Substitutions in a nanobody designed against GrlR

The target was GrlR, a negative regulator of type III secretion from an unclassified Bosea; the sequence used may represent one domain of the protein. The site was a surface formed almost entirely by β-strands.

Target sequence: MSVQAGTYRASFMTPLGAGTGVIVIQEGKARGGDSAMMYVGTYEEDDSSISAILTVTRHSNTPGIQSVFGVDNITAQFRGQVNGSLIELRGSSPQAPGIEMRATLTRLAD

Starting nanobody (VHH) sequence: QVQLQESGGGLVQPGGSLRLSCAASGTIIKYSFMGWYRQAPGKERELVASIEFDGFTNYAESVEGRFTISRDNVKNTLYLQMNSLKPEDTAMYYCRDIWTDSWGQGTQVTVSS

The two are predicted to dock like this:
Amino acid sequence: MSVQAGTYRASFMTPLGAGTGVIVIQEGKARGGDSAMMYVGTYEEDDSSISAILTVTRHSNTPGIQSVFGVDNITAQFRGQVNGSLIELRGSSPQAPGIEMRATLTRLAD
Amino acid sequence: QVQLQESGGGLVQPGGSLRLSCAASGTIIKYSFMGWYRQAPGKERELVASIEFDGFTNYAESVEGRFTISRDNVKNTLYLQMNSLKPEDTAMYYCRDIWTDSWGQGTQVTVSS
């Protein structure tokens, strides 16, 4: 099952914390953000598998908001599966070694 | 170590209702991403409903409007209220902590006249 283009709710968690954001996925490109961070990257799919590379950079100094990777301005790699209405992902970053992120994307709109 | 124990399954007539419960330990469901999945014989396991740490819910189209996921954060228990049950809802129902990828053993729901 291939991933549908659209606007997704992103939910993510590491041992350092959890957060949510919005990400638009279309034609191998991903763009999104939350109250503090911007996400820019690409993805590839193969059957029900998906892989992605995102850069995550701070766009605002929102009080009390810390990166769930513990470091700003990172590159993160994600792998996962499309499972019905959810895309389930695991992510890591060389800038935050030893920290694994669990993330899910839920399609909200076209 | 996360442990999930489902209960509340059984035999019910079409149009009936059941409430499934999932008692959790080793995780705090208020701060987790929890879901109910089901597997009918000969079919793949599918997501039925999920609830995120911030209360955002998601439902499979086949159950939307009929099923309600909820939680009791004091009892650390996840629920699935299933109304207007149909024979196609017959399946083994599983509780899952999505963040830890932990599964319960399942509880059988059978909808038959």

Residues were numbered sequentially along each chain, not by an antibody scheme. In the starting design, binder E52 and D54 formed salt bridges with target R9, as did binder R96 with target E88, while the binder's aromatic F33, F53, F56 and W99 lay against the strands. All structures and effects on binding were computed, and none was measured. Each round made substitutions in the best nanobody so far, called the template, and was judged against it.

1. F53L replaced a CDR2 ring that rested on target A18, G19 and T20. Predicted binding was essentially unchanged, and the template was kept. L53 made no lasting contact, but binder F56 and N58 reached target L108 and T106, respectively, which may have compensated.

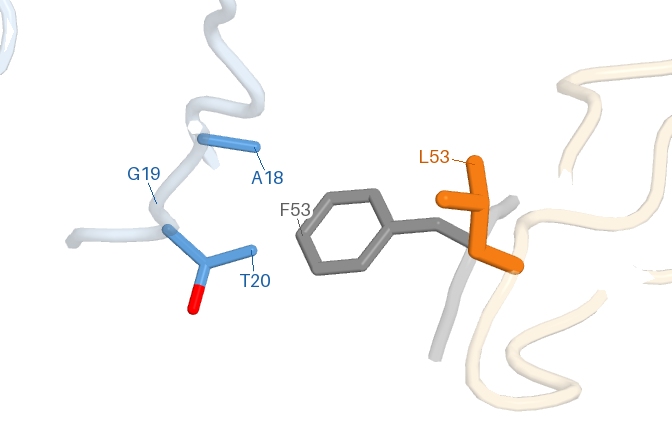
F53L beside target A18, G19 and T20, with the old side chain in gray, the new one in orange and target residues in blue. Here and below, any dashes link polar atoms that lie close in one sampled model; the text follows the consensus of the predictions, so the two can differ.

2. F33L in CDR1 and F56V in CDR2 exchanged the rings touching target T104 and R9, respectively, for smaller aliphatic groups. The calculation disfavored the pair, and it was dropped. No reliable bound arrangement emerged; lost packing surface at either position could have been responsible.

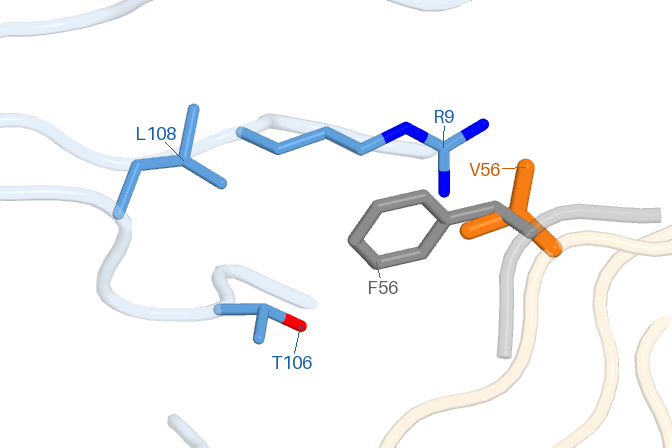
F56V with target R9, T106 and L108.

3. T100R put a long, cationic side chain at a CDR3 position with no persistent target contact. Computed binding went up, and the variant became the template. R100 only grazed target R102, but binder I98 gained a backbone hydrogen bond to R102 and binder W99 reached target A18. The benefit may therefore have come from how the loop sat.

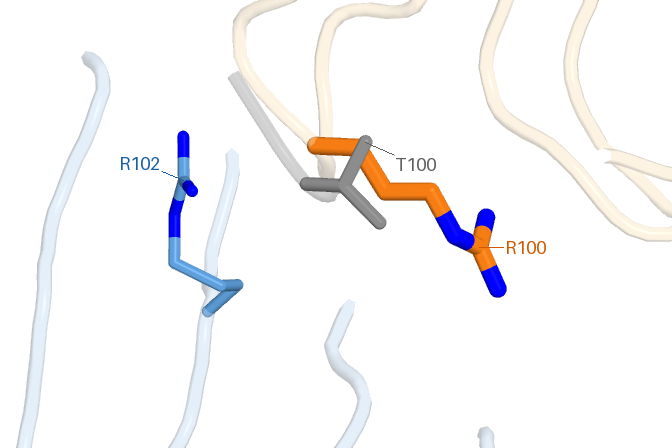
T100R with target R102.

4. D54Y and F56Y placed two tyrosines in CDR2, where D54 had paired with target R9 and F56 had lain against R9 and L108. Predicted binding was reduced, and neither was kept. The complex could not be modelled with confidence. Removal of the salt bridge was a plausible cause, although the substitutions were not separated.

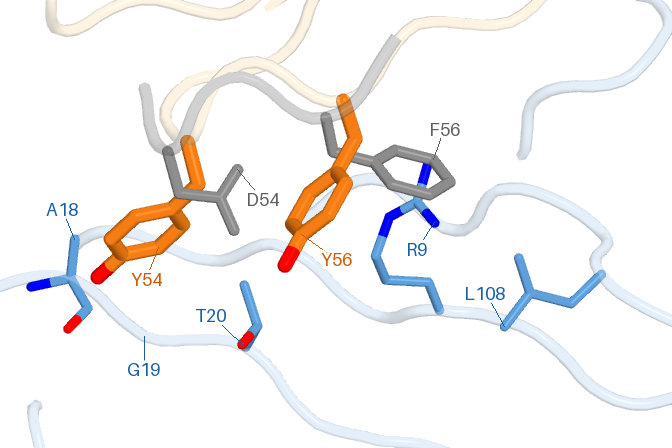
D54Y and F56Y with target R9, A18, G19, T20 and L108.

5. F56G removed the CDR2 side chain covering target R9 and L108. A large predicted loss ruled it out. No dependable placement of the nanobody was found. The ring probably supplied needed packing against the arginine and leucine, and glycine may also have loosened the loop.

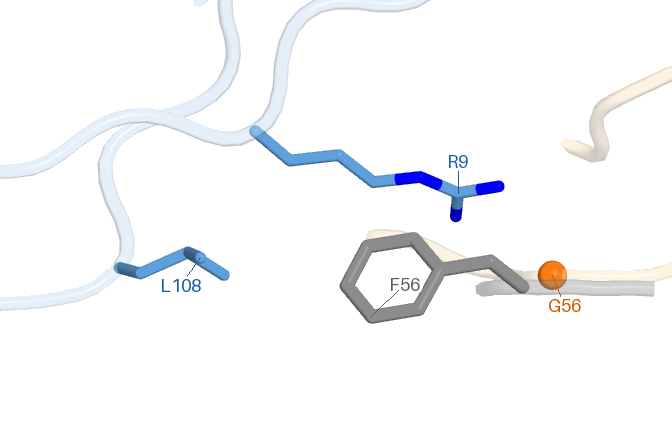
F56G with target R9 and L108.

6. F33Y added a hydroxyl to the CDR1 ring lying on target T104. It was strongly disfavored by the calculation and discarded. The model was too uncertain to assign contacts, but the position may have had little room for an extra polar group.

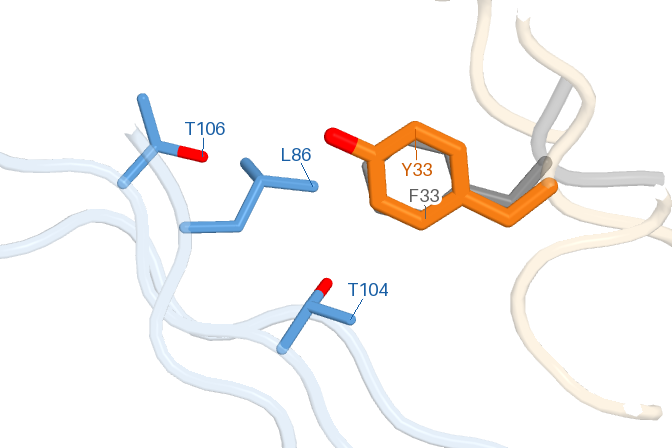
F33Y with target L86, T104 and T106.

7. I98V shortened a CDR3 residue that made a backbone hydrogen bond to target R102. Predicted binding improved, and V98 was carried forward. The valine lay against target E88, while binder W99 lost its contact with target A18. A smaller β-branched side chain may have let the loop settle more comfortably on the strands.

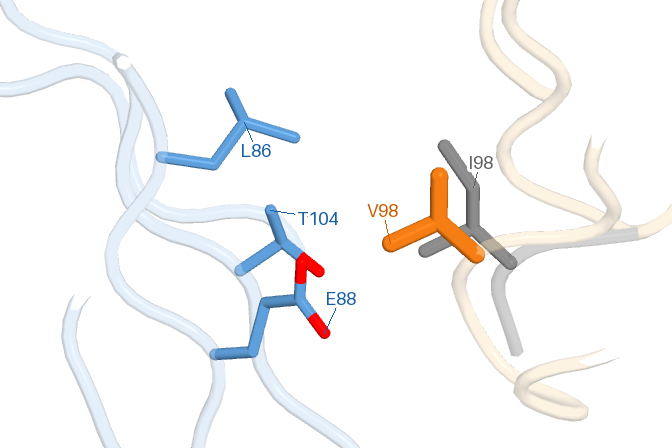
I98V with target L86, E88 and T104.

8. E52D and F53L in CDR2 were combined with W99F in CDR3. E52 had bonded to target R9 and S11, and F53 had covered A18, G19 and T20. W99 had touched target S11, F12, M13 and R102, with a backbone hydrogen bond to the last. The set gave a predicted gain, and all three entered the template. Each kept its predecessor's contacts, while D52 added packing against target R9, L53 against S11 and F99 against A103. Binder F33 also reached target S11, and binder D54 touched and hydrogen-bonded to target T20. Smaller residues of similar chemistry may have allowed a closer fit, but no single substitution could be credited.

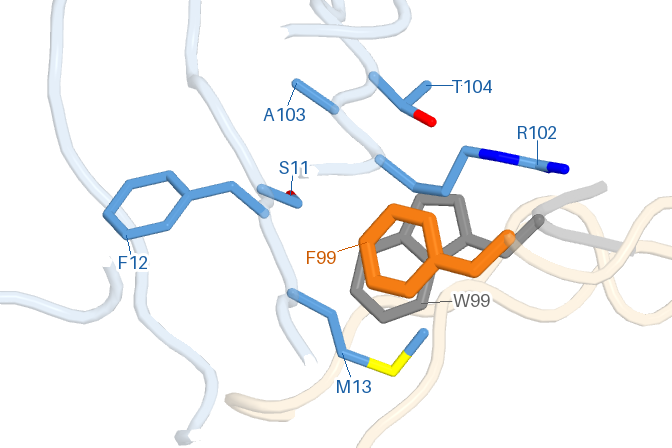
W99F with target S11, F12, M13, R102, A103 and T104.

9. F33E introduced a carboxylate where the CDR1 ring met target S11, L86 and T104. Computed binding fell sharply, so F33 stayed. E33 touched and hydrogen-bonded to T104, and binder Y37 and N58 gained hydrogen bonds to target E88 and S85. However, binder D52 and L53 lost their hold on target S11, and D52 its packing against R9. The new polar bonds apparently could not offset placing a charge in a partly nonpolar patch.

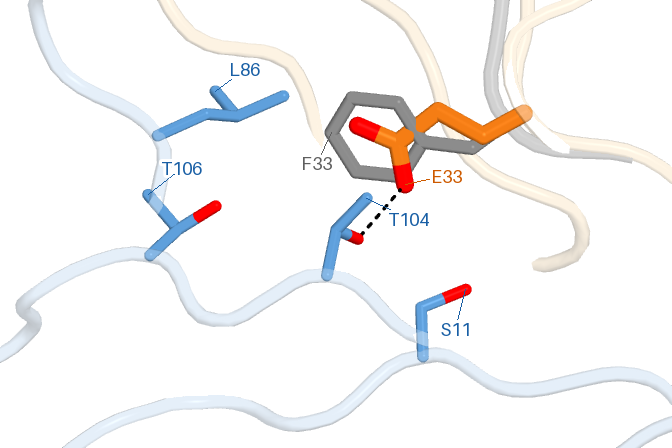
F33E with target S11, L86, T104 and T106.

10. F99G deleted the CDR3 ring that spanned target S11, F12, M13, R102 and A103. Predicted binding was greatly reduced, and the template stood. No well-defined complex was obtained, consistent with the ring anchoring CDR3 across two stretches of the target.

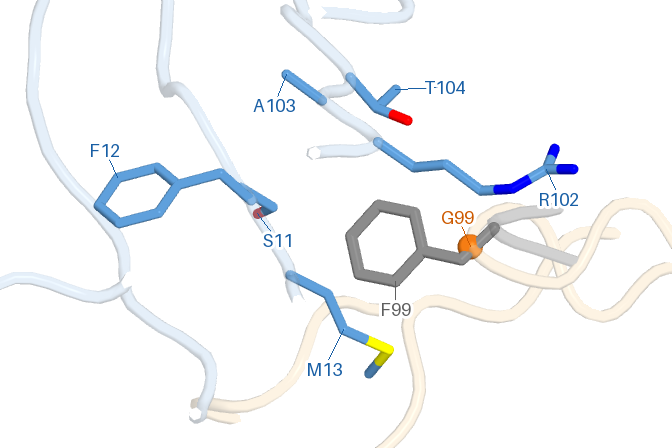
F99G with target S11, F12, M13, R102, A103 and T104.

11. F33V, D54V and F56Y altered CDR1 and CDR2 together. F33 had contacted target S11, L86 and T104, D54 had bonded to R9 and T20, and F56 had covered R9 and L108. Computed binding went down, and the set was not retained. V33 reached only T104 and V54 merely brushed R9, whereas Y56 kept both contacts. Binder N58 gained a hydrogen bond to target S85, but binder D52 and L53 lost some packing. The contacts pointed to positions 33 and 54 without isolating either.

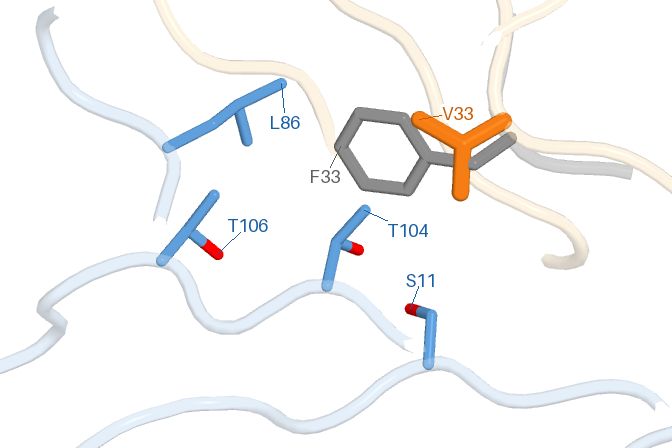
F33V with target S11, L86, T104 and T106.

12. I29F in CDR1 and G55A in CDR2 enlarged two residues that had no stable contact with the target. The calculation favored the pair, which joined the template. Neither new residue engaged the target, but binder Y31 gained packing against target A18, D52 against S11, and N58 hydrogen-bonded to S85. Binder D52 and D54 lost packing against R9 and T20, respectively. An indirect effect on loop shape was possible, though the contacts gave no clear explanation.

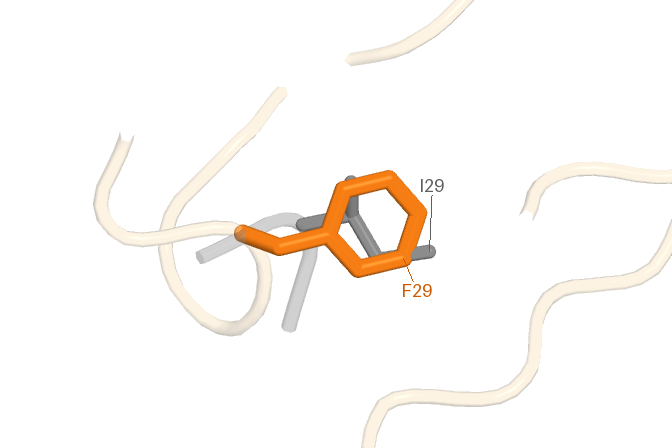
I29F, with no target residue near enough to be drawn.

13. Y31I replaced the CDR1 ring resting on target M13 and A18. The predicted loss was large, and Y31 was retained. I31 scarcely reached either residue, and binder D52 lost its packing against target S11. The shorter, branched side chain probably could not cover this nonpolar patch.

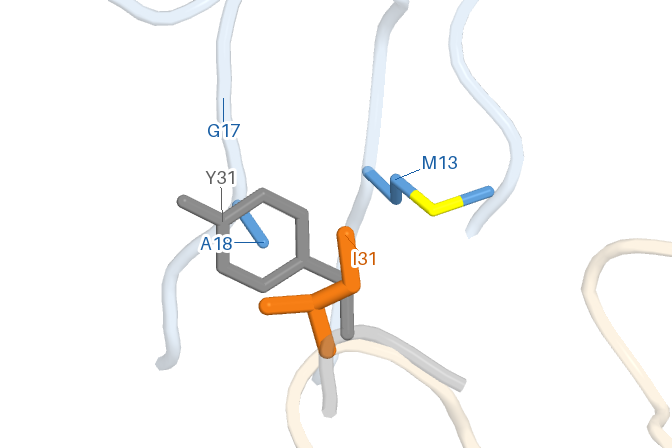
Y31I with target M13, G17 and A18.

14. Y31N, F33E and F56N put polar side chains in place of three rings. Y31 had lain on target M13 and A18, F33 on S11, L86 and T104, and F56 on R9 and L108. Computed binding dropped steeply, and the variant was set aside. N31 kept only A18, E33 only T104 (with a hydrogen bond) and N56 only R9. Binder T57 gained a backbone hydrogen bond to target R9, but D54 lost its salt bridge and L53 its contact with S11. Lost coverage of the target's methionine and leucines probably contributed.

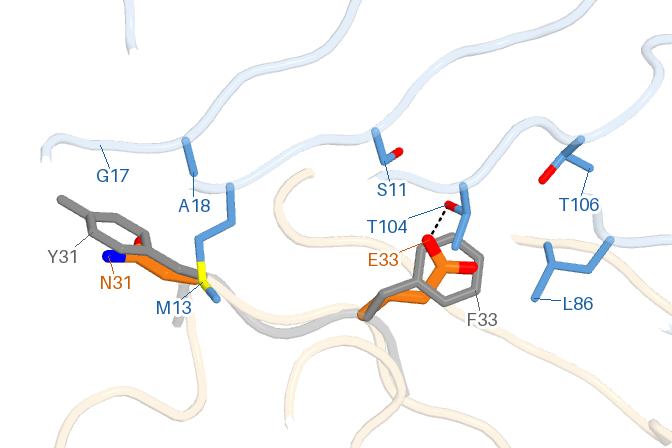
F33E and Y31N with target S11, M13, G17, A18, L86, T104 and T106.

15. K30R exchanged one basic residue for another at a CDR1 position that made no sustained target contact. Predicted binding stayed about the same, and K30 remained. R30 did not engage the target either, which probably explained the neutral result.

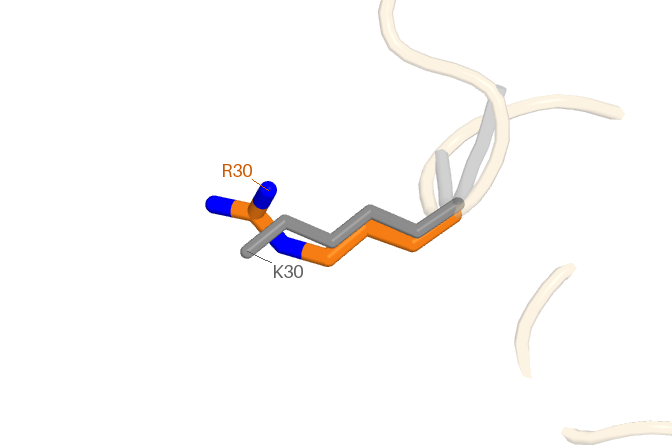
K30R, with no target residue close enough to be shown.

16. K30R and Y31I were made together in CDR1, where K30 had no regular partner on the target and Y31 covered M13 and A18. The result was a predicted loss, and the pair was rejected. R30 formed no lasting contact, and I31 again only skimmed M13 and A18. Rounds 13 and 15 implicated Y31I, but the contacts did not explain why the loss was milder than with Y31I alone.

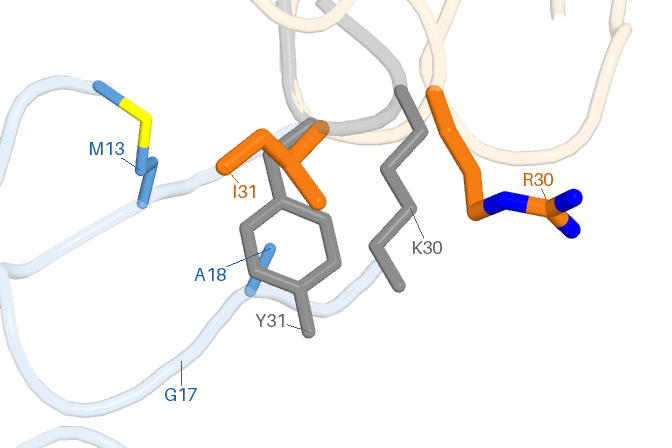
Y31I and K30R with target M13, G17 and A18.

The best design overall was the template from round 12, carrying I29F, E52D, F53L, G55A, I98V, W99F and T100R. Its predicted binding was greatly improved over the start, and its interface was modelled with confidence.

Final nanobody sequence: QVQLQESGGGLVQPGGSLRLSCAASGTIFKYSFMGWYRQAPGKERELVASIDLDAFTNYAESVEGRFTISRDNVKNTLYLQMNSLKPEDTAMYYCRDVFRDSWGQGTQVTVSS

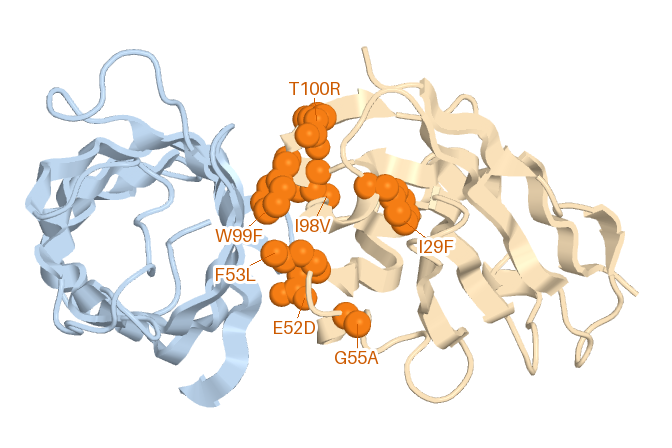
The final complex, with the target in pale blue, the binder in pale orange and side chains that differ from the start as orange spheres.

Overall, the predictions favored a binder that laid aromatic rings across the GrlR strands: Y31 on target M13 and A18, F33 on S11, L86 and T104, F56 on R9 and L108, and F99 on S11 to M13, R102 and A103. Polar contacts accompanied this packing. The binder's acidic D52 and D54 paired with target R9 and hydrogen-bonded to S11 and T20, while binder R96 and N58, neither of which was varied, bonded to target E88 and S85. The calculation also favored valine at binder position 98, arginine at 100, the compact D52, L53 and F99 as a group, and F29 with A55 as a pair. It disfavored removing the ring at 31, 56 or 99, adding a hydroxyl or negative charge at 33, and combinations that shrank residue 33 or gave up the acid at 54. In these predictions, new hydrogen bonds did not make up for lost aromatic packing.